Nanobody replacements against a plasmid pRiA4b Orf3-like domain

The surface this nanobody covers is a patch of helices and loops where acidic side chains lie among aromatic rings, a leucine and lysines. It belongs to a bacterial plasmid pRiA4b Orf3-like domain-containing protein.

Target sequence: MSKSSIYQLKISWNKKIHRIIAIKGNSSLYKLAEFIIHAYNFDFDHAFGFYNNIKKRYDSTEKYELFADDGYECSPGAKGVSKTYLCDVFEKEKKMLFMFDYGDGWEFIVECIDVLEPTPKIKYPHILEKEGRAPKQYR

Starting nanobody: EVQLVESGGGVVQPGGSLRLSCVASRIDYRLGRVAWYRQTPGNQRDWLATILKGGGTYYADSVKGRFTVSRDNAKNTVYLQMNSLRPEDTALYYCRDSENDYWGQGTLVTVSS

This is the structural model for those sequences.
Amino acid sequence: MSKSSIYQLKISWNKKIHRIIAIKGNSSLYKLAEFIIHAYNFDFDHAFGFYNNIKKRYDSTEKYELFADDGYECSPGAKGVSKTYLCDVFEKEKKMLFMFDYGDGWEFIVECIDVLEPTPKIKYPHILEKEGRAPKQYR
Amino acid sequence: EVQLVESGGGVVQPGGSLRLSCVASRIDYRLGRVAWYRQTPGNQRDWLATILKGGGTYYADSVKGRFTVSRDNAKNTVYLQMNSLRPEDTALYYCRDSENDYWGQGTLVTVSS
């Protein structure tokens, strides 16, 4: 069920700015990161990671980092993103911190708000909702 | 199946430079995130550098400042520019498309006087 299911994720920059997306459960965290950045009109040009401790990223017990895919010095215990799938990470009500660009420190909260059956003839992933104007990646 | 093809390896004196190239075996495959590795006999492959599809770059400390990864998306090619080469840079160099885990067979770089 979960691999074929559609995950509705709310991606919040702050209390006023978010995007809601629909994406297949068999999508990798790499594909999720790429689509989040697309939804915010950023260039996908920096490293990133997902962390389960939203308040203190370094205390996370679940860590998924781009460079773990490449086999090089990651946070202790971090897993990769290209072969980690949404259905293995998210469930309804779960929140993860998405860190993009460790230099500039773009932090988004990713919340799974629902897990649904796919709608026939609908393409995934796609954006369900845009609330607020996205911040500018570069000034 | 896609394989990557490295080229540009060879013999160079210490202090010299080489530029490696990485292309896909199939003309219709667009390279994604590409990483460079090197391997010496009896050792694991060492990660050196990564270039994202959007152009962002990251380097291992051992090569930062000496190696530059770049891409030309019009030619569907990724490059590794290696400057100030040292004998310890002698290795078999691989490129990898990390999105789909495609590898090349490697190109040999030998740095010796």
């Amino acid at each position: 069920m979960s691999k074929s299911s559609i995950y509705q994720l709310k991606i919040s920059w702050n209390k006023k700015i978010h995007r809601i997306i629909a994406i297949k459960g068999n999508s990798s965290l790499y594909k999720l990161a790429e689509f989040i950045i697309h939804a915010y009109n950023f260039d996908f040009d920096h490293a990133f990671g997902f962390y389960n401790n939203i308040k203190k990223r370094y205390d996370s017990t679940e860590k998924y980092e781009l460079f773990a895919d490449d086999g090089y010095e990651c946070s202790p215990g971090a897993k990769g993103v290209s072969k980690t799938y949404l259905c293995d990470v998210f469930e309804k009500e779960k929140k993860m911190l998405f860190m993009f660009d460790y230099g500039d420190g773009w932090e988004f909260i990713v919340e799974c708000i629902d897990v649904l059956e796919p709608t026939p003839k609908i393409k995934y992933p796609h954006i369900l909702e845009k609330e607020g104007r996205a911040p500018k990646q570069y000034r | 199946e896609v394989q990557l093809v490295e080229s540009g390896g060879g013999v160079v004196q210490p202090g010299g430079s080489l530029r490696l190239s990485c292309v896909a075996s199939r003309i219709d495959y667009r390279l994604g995130r590409v990483a460079w590795y090197r391997q010496t006999p009896g050792n694991q492959r060492d990660w050196l550098a990564t270039i994202l599809k959007g152009g962002g770059t990251y380097y291992a400390d051992s090569v930062k400042g000496r190696f530059t990864v770049s891409r030309d998306n019009a030619k569907n090619t990724v490059y590794l520019q290696m400057n100030s080469l040292r004998p310890e840079d002698t290795a078999l160099y691989y490129c990898r498309d990390s999105e789909n885990d495609y590898w090349g067979q490697g190109t040999l770089v030998t740095v010796s006087s």

All structures here are computer models, and the effects on binding are predicted from them rather than measured. Numbering runs sequentially along each chain, without an antibody scheme. Every replacement is made in the binder and judged against the current lead, initially the starting nanobody.

1. Does G32→S, in CDR1, make the binder stick better to the target? Prediction: No, it makes binding worse. G32 has no lasting target contact, and the serine variant cannot be placed reliably on the target. The contacts do not explain this loss.

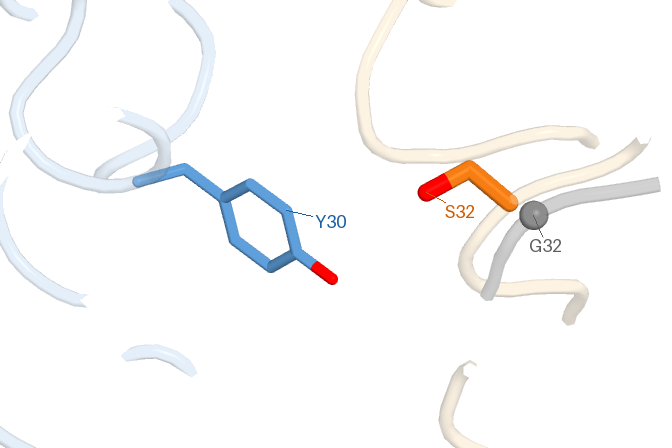
G32→S near target Y30, with the old side chain gray, the new one orange and the target blue. Dashes in these pictures mark polar contacts in a single prediction; a bond that most other predictions lack is treated as absent in the text.

2. Does L52→F, in CDR2, outperform the current lead? Prediction: No, they perform alike. Phenylalanine keeps leucine's packing against target D45 and H46 and adds L66. However, binder R33 loses its bonds to target D69 and S82, and binder T50 its hydrogen bond to target D70. Gain and losses may cancel, and leucine stays.

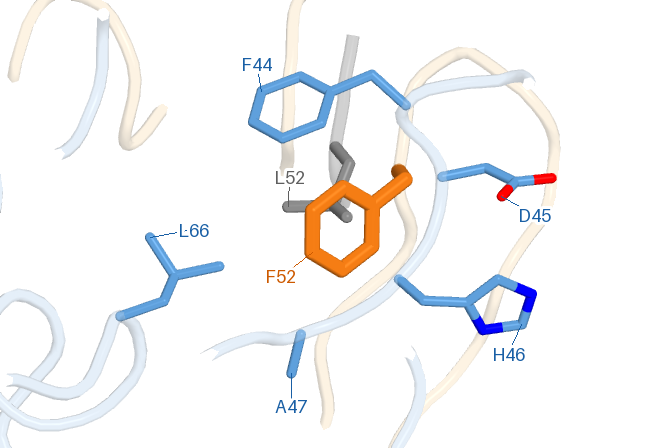
L52→F beside target D45, H46 and L66.

3. Is R33→T, in CDR1, an upgrade for binding? Prediction: No, it is a downgrade. Arginine rests against target Y30 and L66, forms salt bridges with D69 and D70, and hydrogen-bonds to S82. Short, neutral threonine probably cannot span that site, and no dependable binding arrangement emerges.

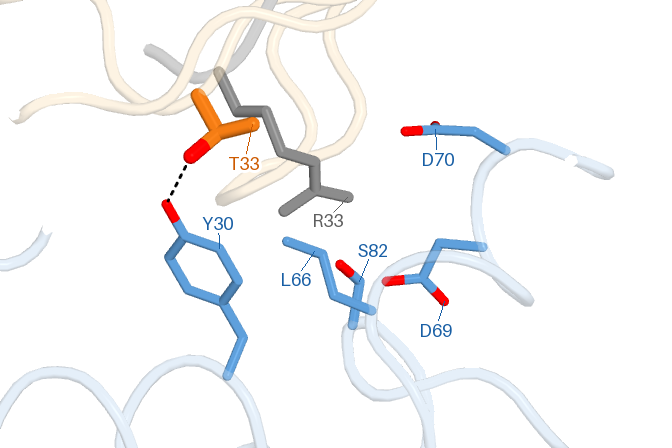
R33→T among target Y30, L66, D69, D70 and S82.

4. Where does S98→I, in CDR3, stand relative to the current lead? Prediction: Behind it. Serine hydrogen-bonds to target D70. Isoleucine leaves the binder's placement uncertain, plausibly because it offers that carboxylate a bulky hydrocarbon instead of a hydroxyl.

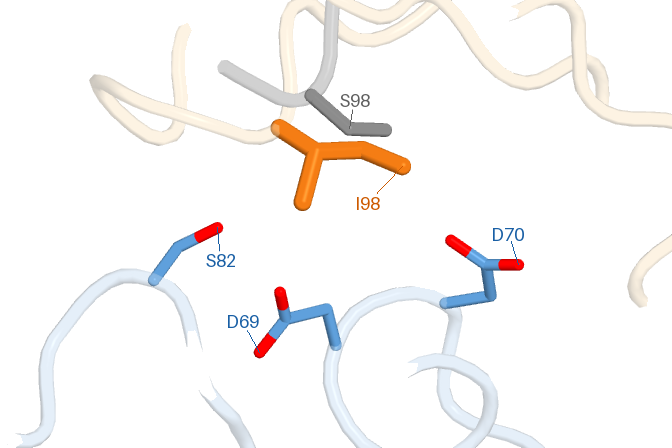
S98→I near target D69, D70 and S82.

5. Does A35→K, in CDR1, help the binder hold the target? Prediction: No, binding weakens. Alanine only grazes target D70. Lysine could in principle pair with that acid, but no convincing complex forms, suggesting too little room for a long side chain.

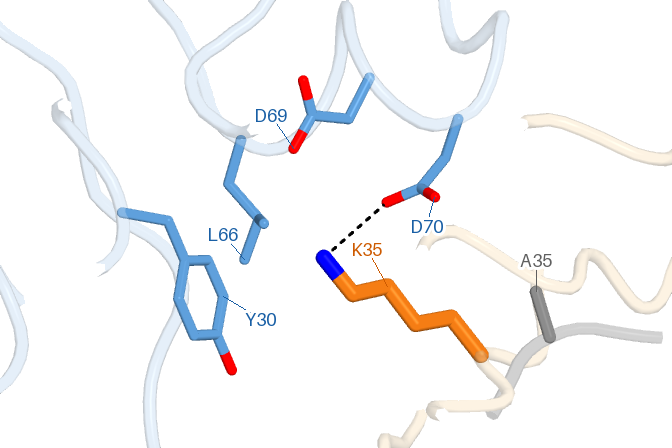
A35→K with target Y30, L66, D69 and D70.

6. Does N100→Y, in CDR3, outperform the current lead? Prediction: No, it underperforms. Asparagine makes no consistent target contact, and the tyrosine variant has no well-defined placement, so the contacts leave the cause open.

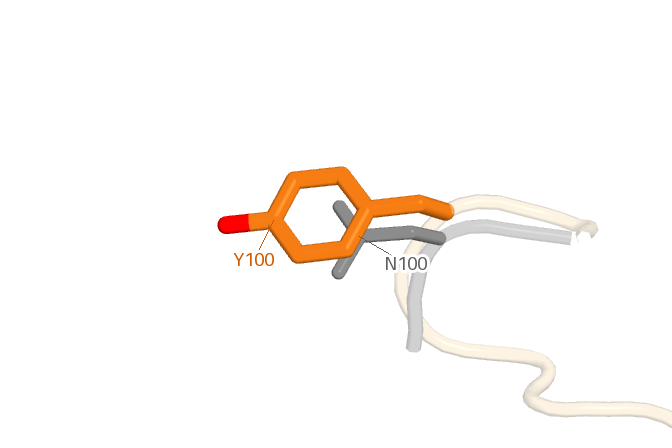
N100→Y laid onto the earlier design's pose, with no target residue close enough to draw.

7. Is R33→Q an upgrade over the current lead? Prediction: No, it is a step down. Glutamine can form hydrogen bonds, but it is shorter than arginine and cannot make the salt bridges to target D69 and D70. That may be why this design does not dock reliably.

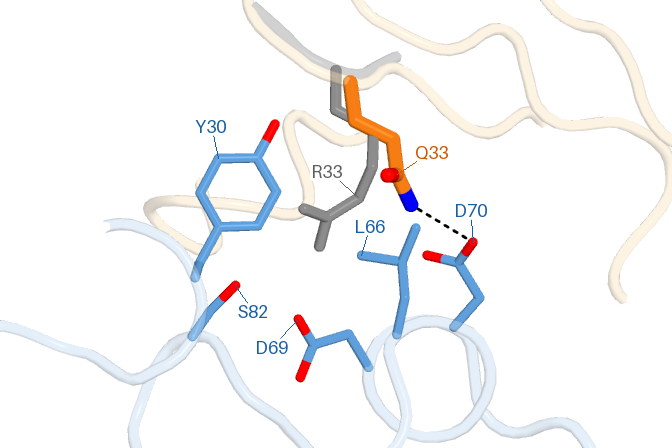
R33→Q among target Y30, L66, D69, D70 and S82.

8. Where does R33→Y stand against the current lead? Prediction: Ahead of it. Tyrosine gives up the salt bridges and the bond to target S82, but keeps the packing against Y30 and L66. It also lies against target D69 and hydrogen-bonds to both D69 and the L66 backbone. A broad ring with a polar tip appears to suit this partly greasy, partly acidic site. Elsewhere, binder Y37 gains a hydrogen bond to target D70 as binder T50 loses its own. Binder K53 gains a salt bridge with target E34, though it also approaches the target's like-charged K31. This design becomes the current lead.

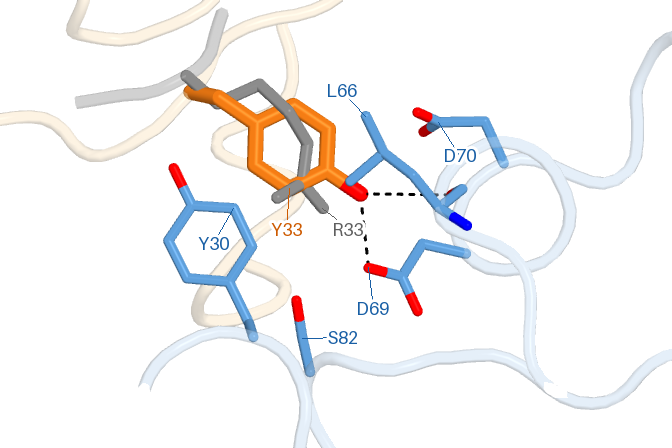
R33→Y among target Y30, L66, D69, D70 and S82.

9. With Y33 in place, does L52→F make the binder stick better? Prediction: No, it makes binding far worse. Leucine now reaches target L66 as well as D45 and H46, and phenylalanine yields no trustworthy complex. The same replacement is neutral alongside binder R33, so the fit with Y33 may leave less room for another ring.

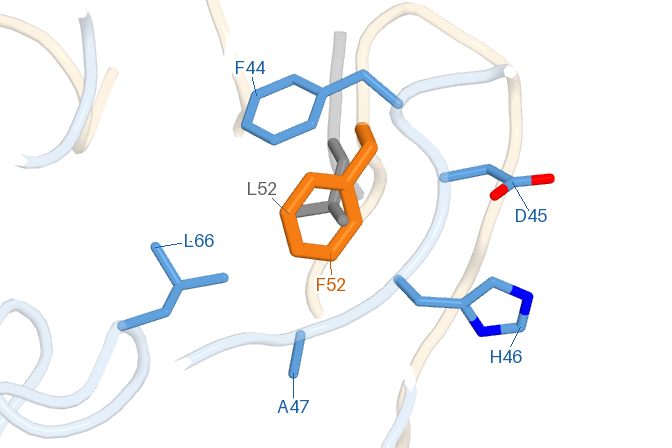
L52→F beside target D45, H46 and L66.

10. Does N100→Y outperform the lead that carries Y33? Prediction: No, they perform about equally. Asparagine just brushes target K83, whereas tyrosine hydrogen-bonds to target K31. Binder T50 regains its bond to target D70, while binder Y37 loses a hydrogen bond and packing there. The trade looks even, and N100 stays.

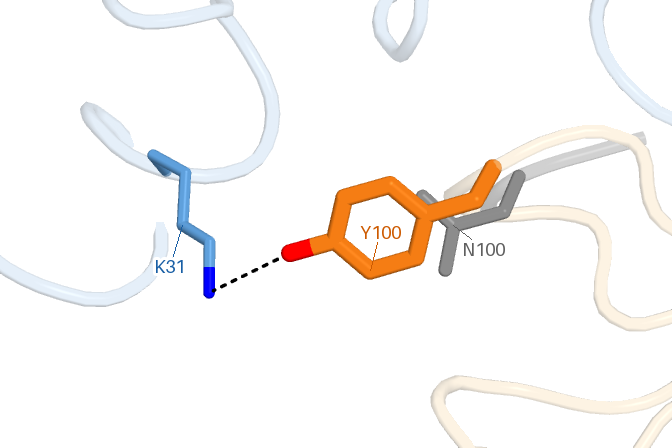
N100→Y near target K31.

11. Is T50→Y, in CDR2, an upgrade for binding? Prediction: No, it is a large downgrade. In the current lead, threonine hydrogen-bonds to target Y72. The much larger tyrosine may crowd this part of the interface, and the design finds no clear seat on the target.

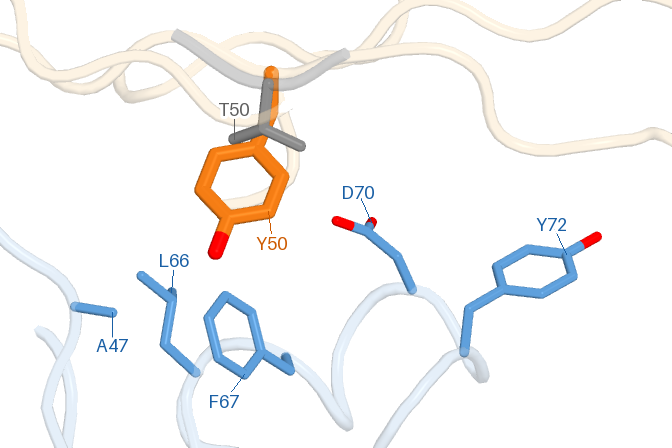
T50→Y with target F67, D70 and Y72.

12. Where does S98→I stand now that the lead carries Y33? Prediction: Far behind. Serine still hydrogen-bonds to target D70, and isoleucine again leaves the docking unresolved. The new ring at binder position 33 apparently cannot make up for losing this small polar group.

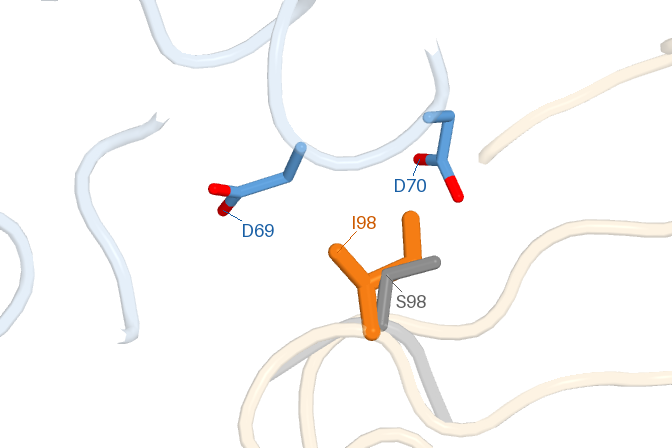
S98→I laid onto the earlier design's pose, near target D69 and D70.

13. Does Y33→S improve the binder's grip? Prediction: No, binding is much weaker. Serine retains a hydroxyl but lacks the ring that lies against target Y30, L66 and D69. It is probably also too short for tyrosine's hydrogen bonds, and no reliable complex results.

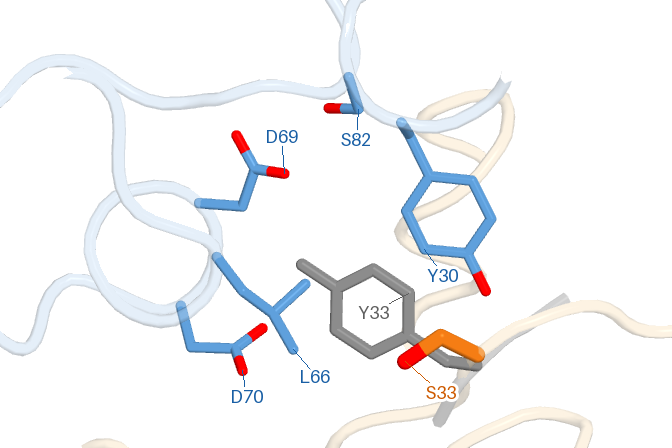
Y33→S among target Y30, L66 and D69.

14. Does E99→P, in CDR3, outperform the current lead? Prediction: No, it underperforms by a wide margin. Glutamate leans on target Y30 and forms a salt bridge with target K31. Proline removes the charge and constrains the backbone, either of which could explain the variant's uncertain placement.

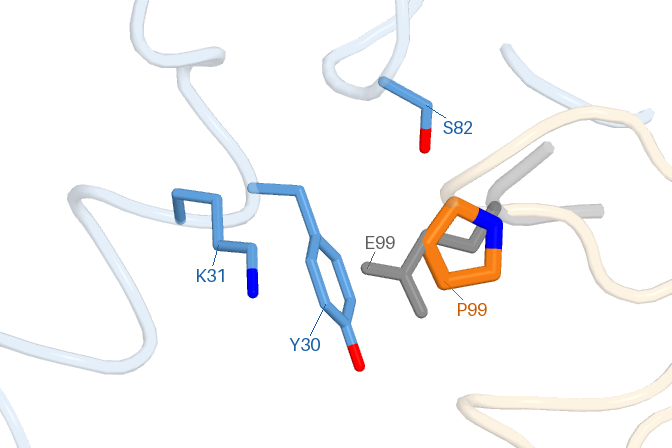
E99→P near target Y30, K31 and S82.

15. Is L52→S an upgrade over the current lead? Prediction: No, it is a steep downgrade. Leucine nestles against target D45, H46 and L66, while the serine design has no convincing fit. With phenylalanine also faring badly in this lead, the site seems to prefer a medium-sized nonpolar side chain.

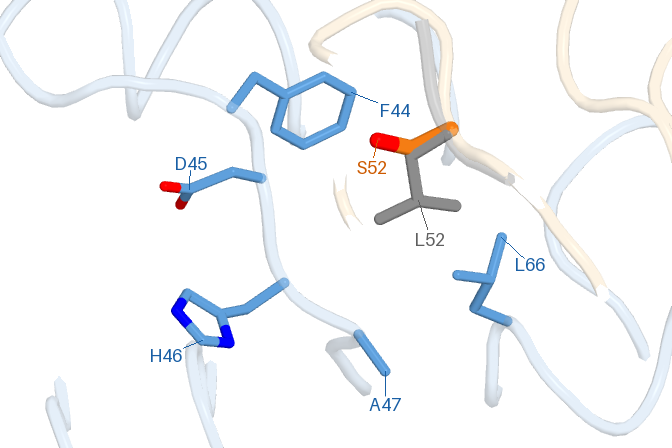
L52→S laid onto the earlier design's pose, beside target D45, H46 and L66.

16. Where does G32→S stand relative to the lead that carries Y33? Prediction: Far ahead. Unlike glycine, serine makes a glancing contact with target Y30. The backbone of binder R45 gains a hydrogen bond to target Y72, and binder W47 gains packing against target E73, while binder L52 loses contact with target D45. Serine's own contact seems too slight to explain the gain, which may reflect a shift in how the binder sits. Since the same replacement hurts alongside binder R33, its value depends on its neighbor. This design becomes the current lead.

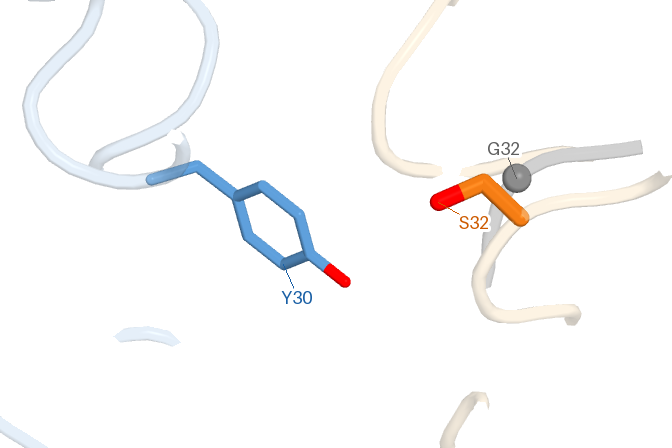
G32→S near target Y30.

17. With S32 and Y33 in place, does S98→I make the binder stick better? Prediction: No, binding is far worse. The serine at 98 still bonds to target D70, and isoleucine once more gives no dependable arrangement. Its failure in every background tried suggests a need for the hydroxyl, the small size, or both.

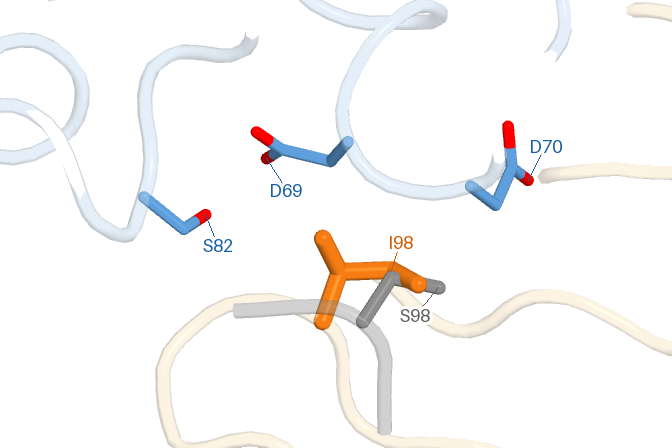
S98→I near target D69, D70 and S82.

18. Does Y33→T outperform the current lead? Prediction: No, it falls far short. Tyrosine presses against target Y30, L66 and D69 and hydrogen-bonds to D69, whereas the threonine design cannot be positioned with confidence. As with serine, a hydroxyl without the ring's reach and surface seems insufficient.

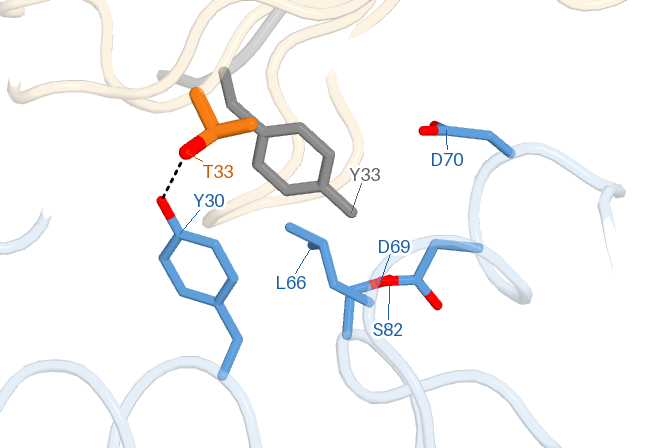
Y33→T among target Y30, L66 and D69.

The best design overall is G32→S/R33→Y. It is predicted to bind far better than the starting nanobody, with moderate confidence in its modelled interface.

Final sequence: EVQLVESGGGVVQPGGSLRLSCVASRIDYRLSYVAWYRQTPGNQRDWLATILKGGGTYYADSVKGRFTVSRDNAKNTVYLQMNSLRPEDTALYYCRDSENDYWGQGTLVTVSS

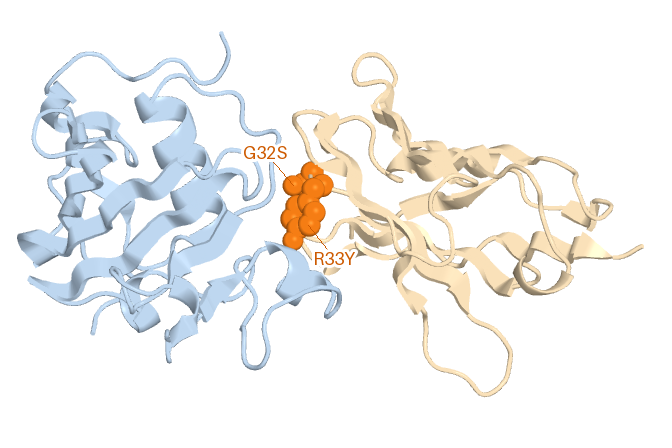
The whole final complex, with the target pale blue, the binder pale orange and the side chains of G32→S/R33→Y as orange spheres.

The predictions favor a binder that surrounds target D69 and D70 with polar partners while covering the nearby nonpolar surface. Tyrosine at binder position 33 does both, bonding to target D69 and lying against Y30 and L66. Serine at binder position 32 helps beside that tyrosine, though not beside arginine. The binder also does best with small, polar S98 facing target D70, medium-sized L52 against target H46 and L66, and acidic E99 paired with target K31.

Other modelled contacts are untested by replacement. Binder Y37 and R96 engage target D70, binder R45 and W47 meet target Y72, and binder K53, G54 and Y58 bond to target E34, F44 and A47, respectively.

In the binder, the predictions argue against serine, threonine or glutamine at 33, lysine at 35, tyrosine at 50, isoleucine at 98 and proline at 99. With Y33 present, they also disfavor shrinking L52 to serine or enlarging it to phenylalanine.